User: The target is a glyoxalase-like domain-containing protein from Actinomycetes, possibly just one domain of it: MNELDPVPALRQVVLDATDARALAEFYRRLLGLTYRDGDQPGGAAEDRAEDAAEDGAEDTADWLVLRNPGGAQLAFQRVDRLPEASWPDADPVPQQLHLDMTVASVEELDVQHVRVLKLGGRLLSDRGDDPEEPLRVYADPAGHPFCIFVAA

The starting design is a 72-residue minibinder: NMSPQEREQDELIKYYAIKGIFRLLYELYGVTDEEEVKEALSGWTVDELEALLIKLHPMWKEMKAREEGERQ

Folding the sequences together gives this model.
């Protein structure tokens, strides 16, 4: 990196969701990230643990940030309506952006596959047996496509 | 108790978890009979299968790290 050139810093990628908390929780758990201070869910309710989850208090956060040490953060913006991408088809809602994630081996790709599905992701394409680039494409809970693949 | 969609998702998770477990058992212990592994695990829940997968994976990583250190 050339420190002498004036460039802006890439602060974060922003993902839209009708339920920003649910999407943030998906990526927090999947990637092992932590919330920005103050963005944590229901922290004030730990003294009333039975009330925090059961209270029915909806988390209507409009904006949440997950820190990503060494890289751009992930942010989640609540929107009222979000049509799901139709990937791999361009119509009616072509994908415009997606996240790429890597693992070191096909064995780890299998571990992460189970984790993605259990967290609420949905498999869109399974190329896990591709000998040159084992890769799977998923939709996250808001319908955004993302990839996990093996990088040497 | 579970909706049909939730049951389908659970079965899908189990299917992939068992495949991942088989691959790790093959690498760690030379297990080659996938159908025998499937039958042995057929009554396991999603949580049990995930726990086994997560337990086996670091054992596999440590084995691979040892093998790489020996080659160097």

Where does it sit?

Reply: Its helices 1 and 3 lie against a target helix bearing acidic E107, E108 and D110, hydrophobic V111, V114 and L117, and basic K118. All structures and effects here come from prediction, not measurement, and real binding may differ.

User: Each step is compared with the reference, the best design so far. What does L12Y/L53I do?

Reply: It is predicted to be strongly deleterious. In the reference, binder L12 only grazes target L117, while L53 rests on target V111 and V114. The mutant has no reliable placement, so either the bulky tyrosine or the β-branched isoleucine could be responsible.

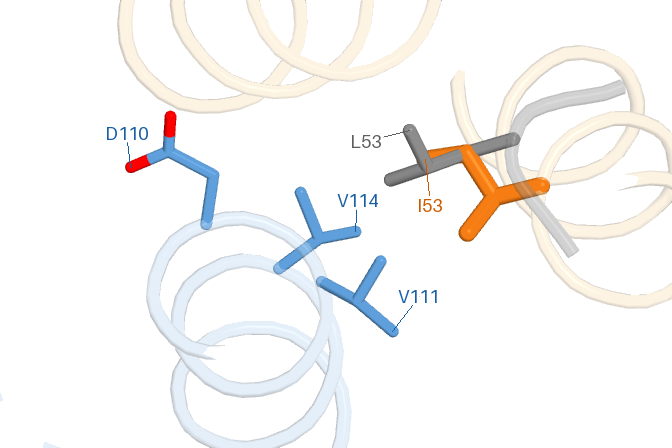
L53I near target D110, V111 and V114, with the old side chain gray, the new one orange and target residues blue. Dashes in these pictures mark polar contacts in a single prediction; the discussion ignores those that don't recur across predictions.

User: How about I13M/H57M?

Reply: The modelled interaction gets much weaker. Binder I13, in helix 1, sits against target L117 and K118, and H57, in helix 3, covers target E107, E108 and V111. Flexible methionines may fit these surfaces poorly, but no dependable complex emerges to show how.

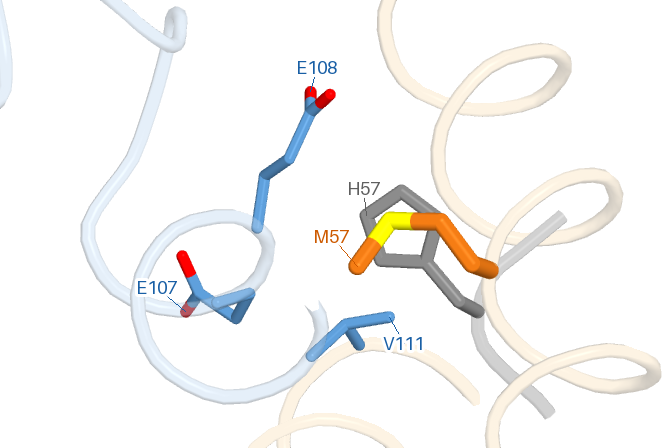
H57M with target E107, E108 and V111.

User: And I13V/H57K, at the same positions?

Reply: This also underperforms badly in silico, with no convincing pose. Valine shortens the binder's reach toward target L117, and although lysine could complement the target's glutamates, it offers no flat face to V111. The two effects cannot be separated.

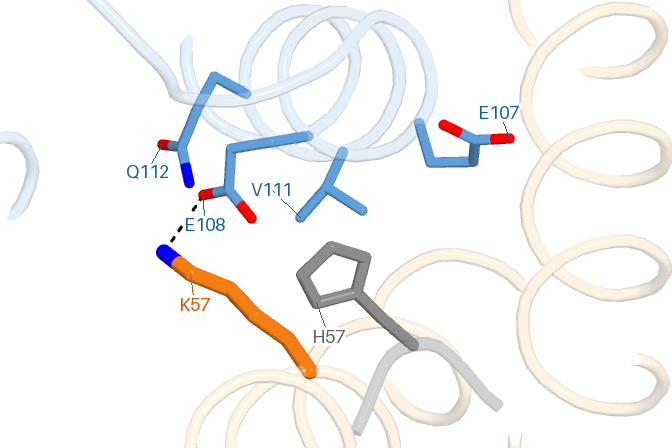
H57K with target E107, E108, V111 and Q112.

User: What happens with D47A alone?

Reply: It is predicted to diminish binding sharply. D47, in binder helix 3, forms a salt bridge with target K118. Alanine cannot, and the binder's placement becomes uncertain, which suggests that this charge pair is an anchor.

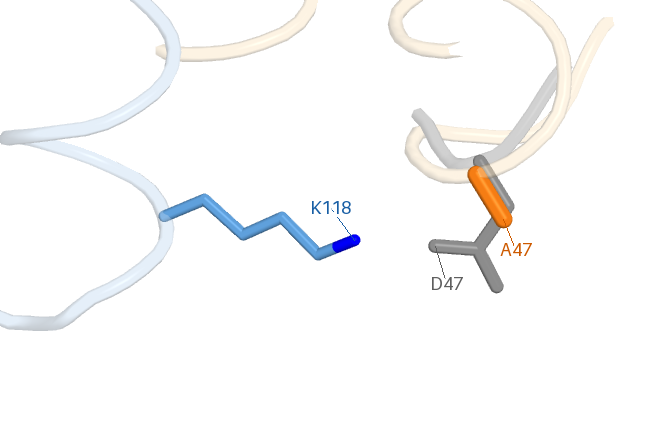
D47A with target K118.

User: What about W60F, further along helix 3?

Reply: The modelled interaction gets stronger. Tryptophan touches target S105 and E107, whereas phenylalanine lies against E107 only. The smaller ring may settle more easily at this end of the site, though the contacts alone don't explain the gain. W60F enters the reference.

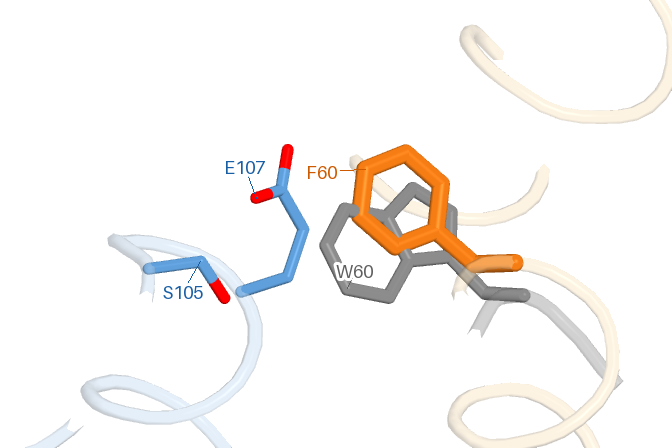
W60F with target S105 and E107.

User: How does A17L fare in helix 1?

Reply: It is predicted to be highly deleterious. The alanine's methyl group sits directly against target V114, and with leucine no credible pose is found. There is probably too little room between the helices for the larger side chain.

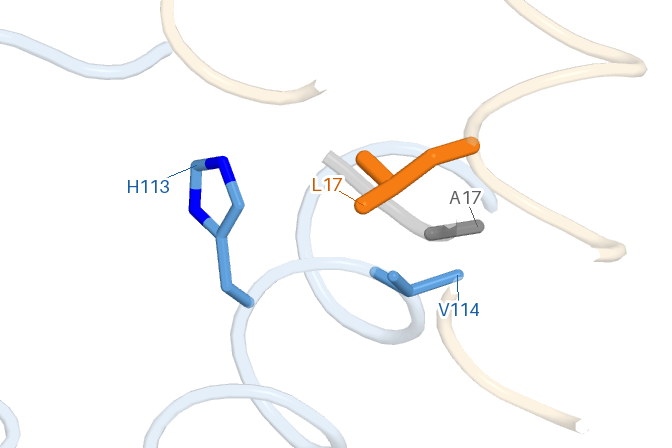
A17L with target H113 and V114.

User: What does the step to H57F give?

Reply: It is predicted to boost binding. Phenylalanine covers the same target residues as histidine: E107, E108 and V111. A less polar ring plausibly suits the valine and the glutamates' methylene groups better. Binder Q9 loses its hydrogen bond to the target L117 backbone, yet H57F is carried forward.

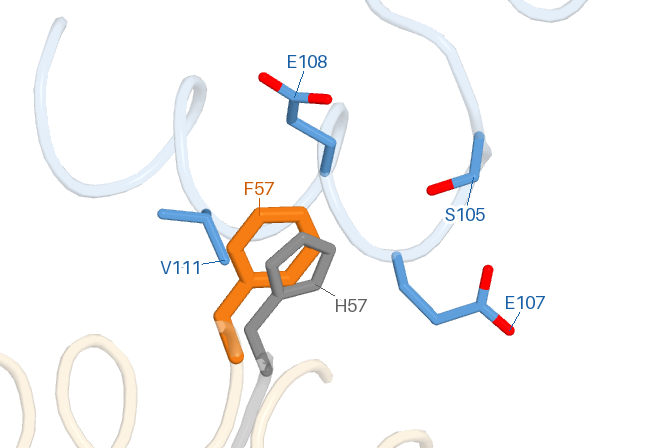
H57F with target S105, E107, E108 and V111.

User: And D47N/L53V?

Reply: The pair underperforms by a wide margin in silico. Uncharged N47 gives up the salt bridge and hardly reaches target K118. The shorter V53 leaves target V114 and only brushes V111. Binder E50 also loses V114, although Q9 regains its backbone bond. Both mutations erode contacts, so neither can be singled out.

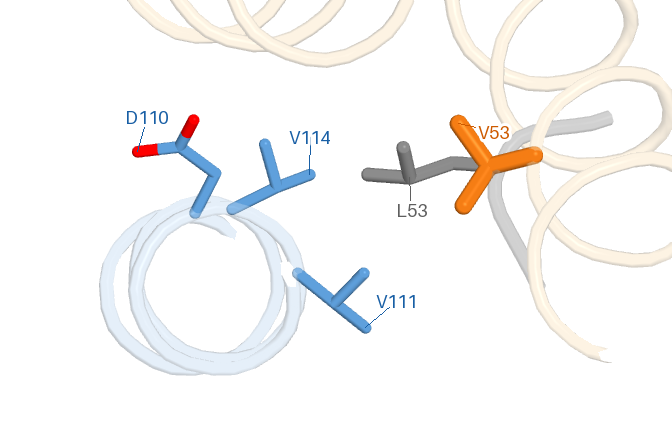
L53V with target D110, V111 and V114.

User: What comes of G20A/Y26F/F60Y?

Reply: Together they are predicted to be neutral. In binder helix 1, A20 packs against target D110, which glycine scarcely touches, while position 26 makes no lasting contact either way. Y60 keeps its ring on target E107 and adds a hydrogen bond to it. However, binder R23 loses target V106, E50 loses V114 and F57 loses E107. Gains and losses may cancel, and the reference stays.

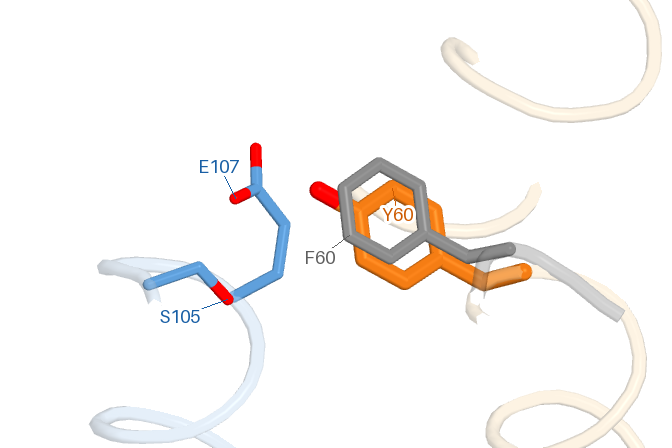
F60Y with target S105 and E107.

User: How does L53W/F60K compare?

Reply: The modelled interaction becomes far weaker, without a trustworthy pose. Tryptophan may be too large for the leucine's place on target V111 and V114. Lysine brings a charge complementary to target E107 but removes the ring resting there. Either could do the damage.

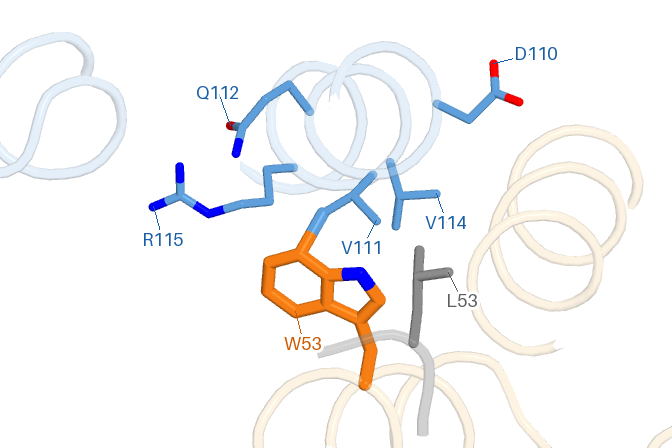
L53W with target D110, V111, V114 and R115.

User: What about V46N, in helix 3?

Reply: It performs about the same in silico. Valine leans on target K118 and asparagine only skims it, while binder Q9 gains hydrogen bonds to the backbone of target L117 and G121. The valine's packing seems dispensable, but the reference is unchanged.

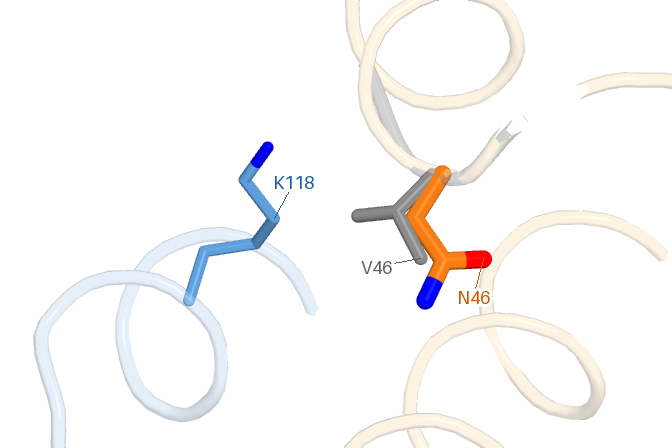
V46N with target K118.

User: And E50G/F60E?

Reply: These are predicted to diminish binding greatly, and no clear pose remains. Binder E50 lies against target V114 and K118 and forms a salt bridge with the lysine. Glycine removes all that and tends to destabilize helices, while E60 would put a negative charge beside target E107. Both are plausible causes.

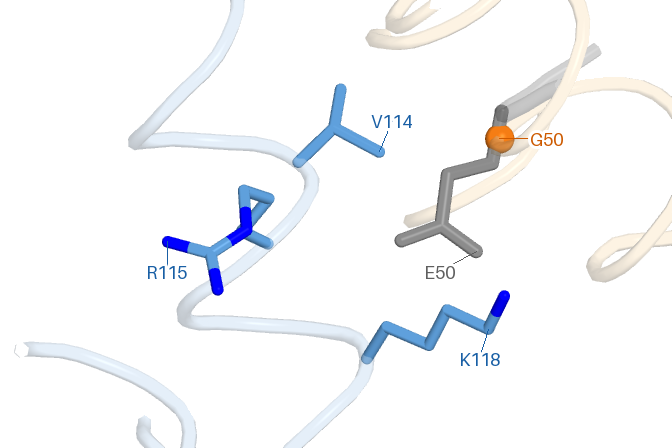
E50G with target V114, R115 and K118.

User: What does E50D do by itself?

Reply: It is predicted to be neutral. Aspartate retains the packing against target V114 and K118 and the salt bridge, so either acid appears to serve. The reference keeps E50.

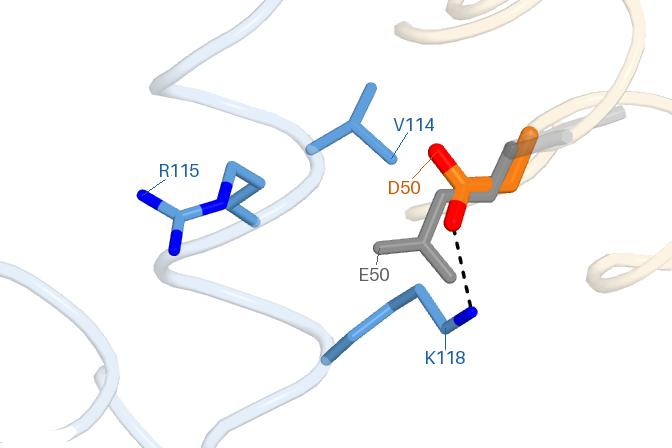
E50D with target V114, R115 and K118.

User: How about F22H/E27N, both in helix 1?

Reply: This step outperforms the reference in silico. Binder E27 sits close to target E107, like charge against like, whereas N27 hydrogen-bonds to it. Position 22 has no persistent target contact before or after. Binder Q9 also recovers its bond to the target L117 backbone, and L12 packs against L117. Relief of repulsion is the likely explanation, though E27N is not tested alone. Both mutations are kept.

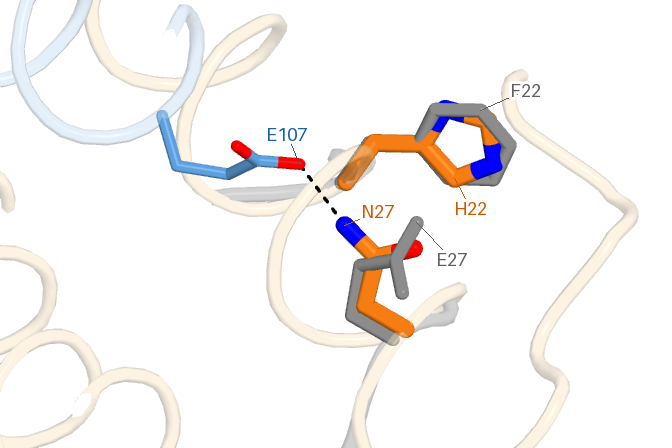
E27N and F22H with target E107.

User: What is the effect of E8A?

Reply: The modelled interaction is essentially unchanged. Neither glutamate nor alanine at this spot in binder helix 1 engages the target consistently, so the charge seems to matter little. The reference retains E8.

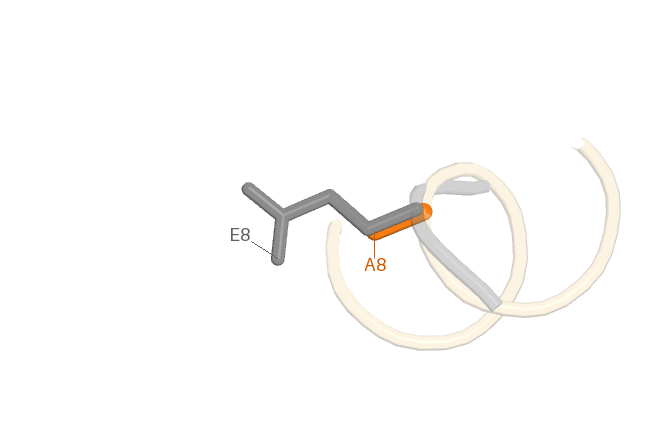
E8A, with no target residue near enough to be drawn.

User: And V46A/K55E/G69A, all in helix 3?

Reply: The combination is predicted to be beneficial and becomes the reference. A46 gives up the valine's contact with target K118, positions 55 and 69 stay clear of the target, and binder L12 loses its packing on L117. The contacts don't account for the gain. Alanine may stabilize the helix, but no single mutation can be credited.

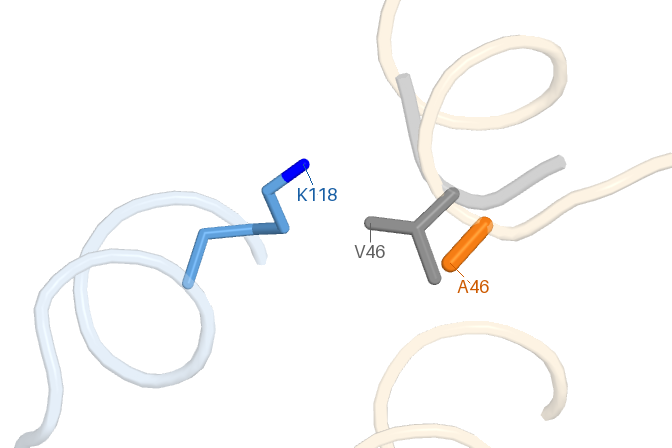
V46A with target K118.

User: Which design is best overall?

Reply: The one carrying F22H/E27N/V46A/K55E/H57F/W60F/G69A, which far outperforms the start in silico and has a confidently predicted interface: NMSPQEREQDELIKYYAIKGIHRLLYNLYGVTDEEEVKEALSGWTADELEALLIELFPMFKEMKAREEAERQ

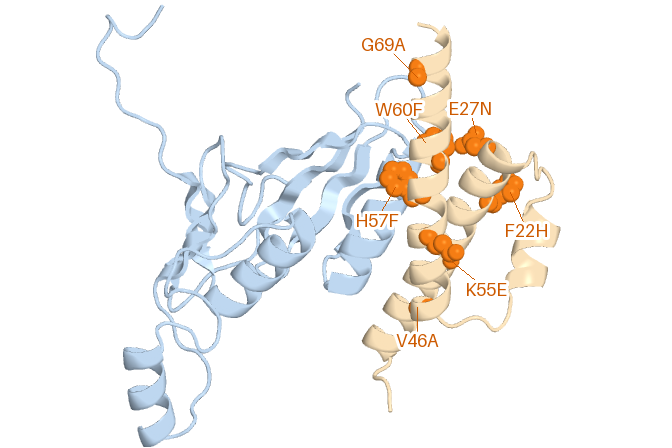
The final complex, with the target pale blue, the binder pale orange and side chains that differ from the start as orange spheres.

User: So what does this target want from a binder?

Reply: The predictions favor acids facing target K118: aspartate at binder position 47, and glutamate or aspartate at 50. Over the target's hydrophobic patch, they favor L53 on V111 and V114, I13 on L117 and K118, and a small residue at 17. The evidence for L53 and I13 comes only from paired mutations.

At the acidic end, they favor phenylalanine at binder positions 57 and 60 and, less certainly, a neutral hydrogen-bond donor at 27 facing target E107. Binder R23 pairs with target D110, L24 rests on E107, Y16 packs against H113 and hydrogen-bonds to D126, and Q9 bonds to the backbone of L117 and G121, though none of these binder residues is varied.

The predictions argue against removing the charge at 47 or putting leucine at 17, and more tentatively against reshaping 13 or 53, replacing the rings at 57 and 60 with flexible or charged side chains, or placing an acid beside target E107.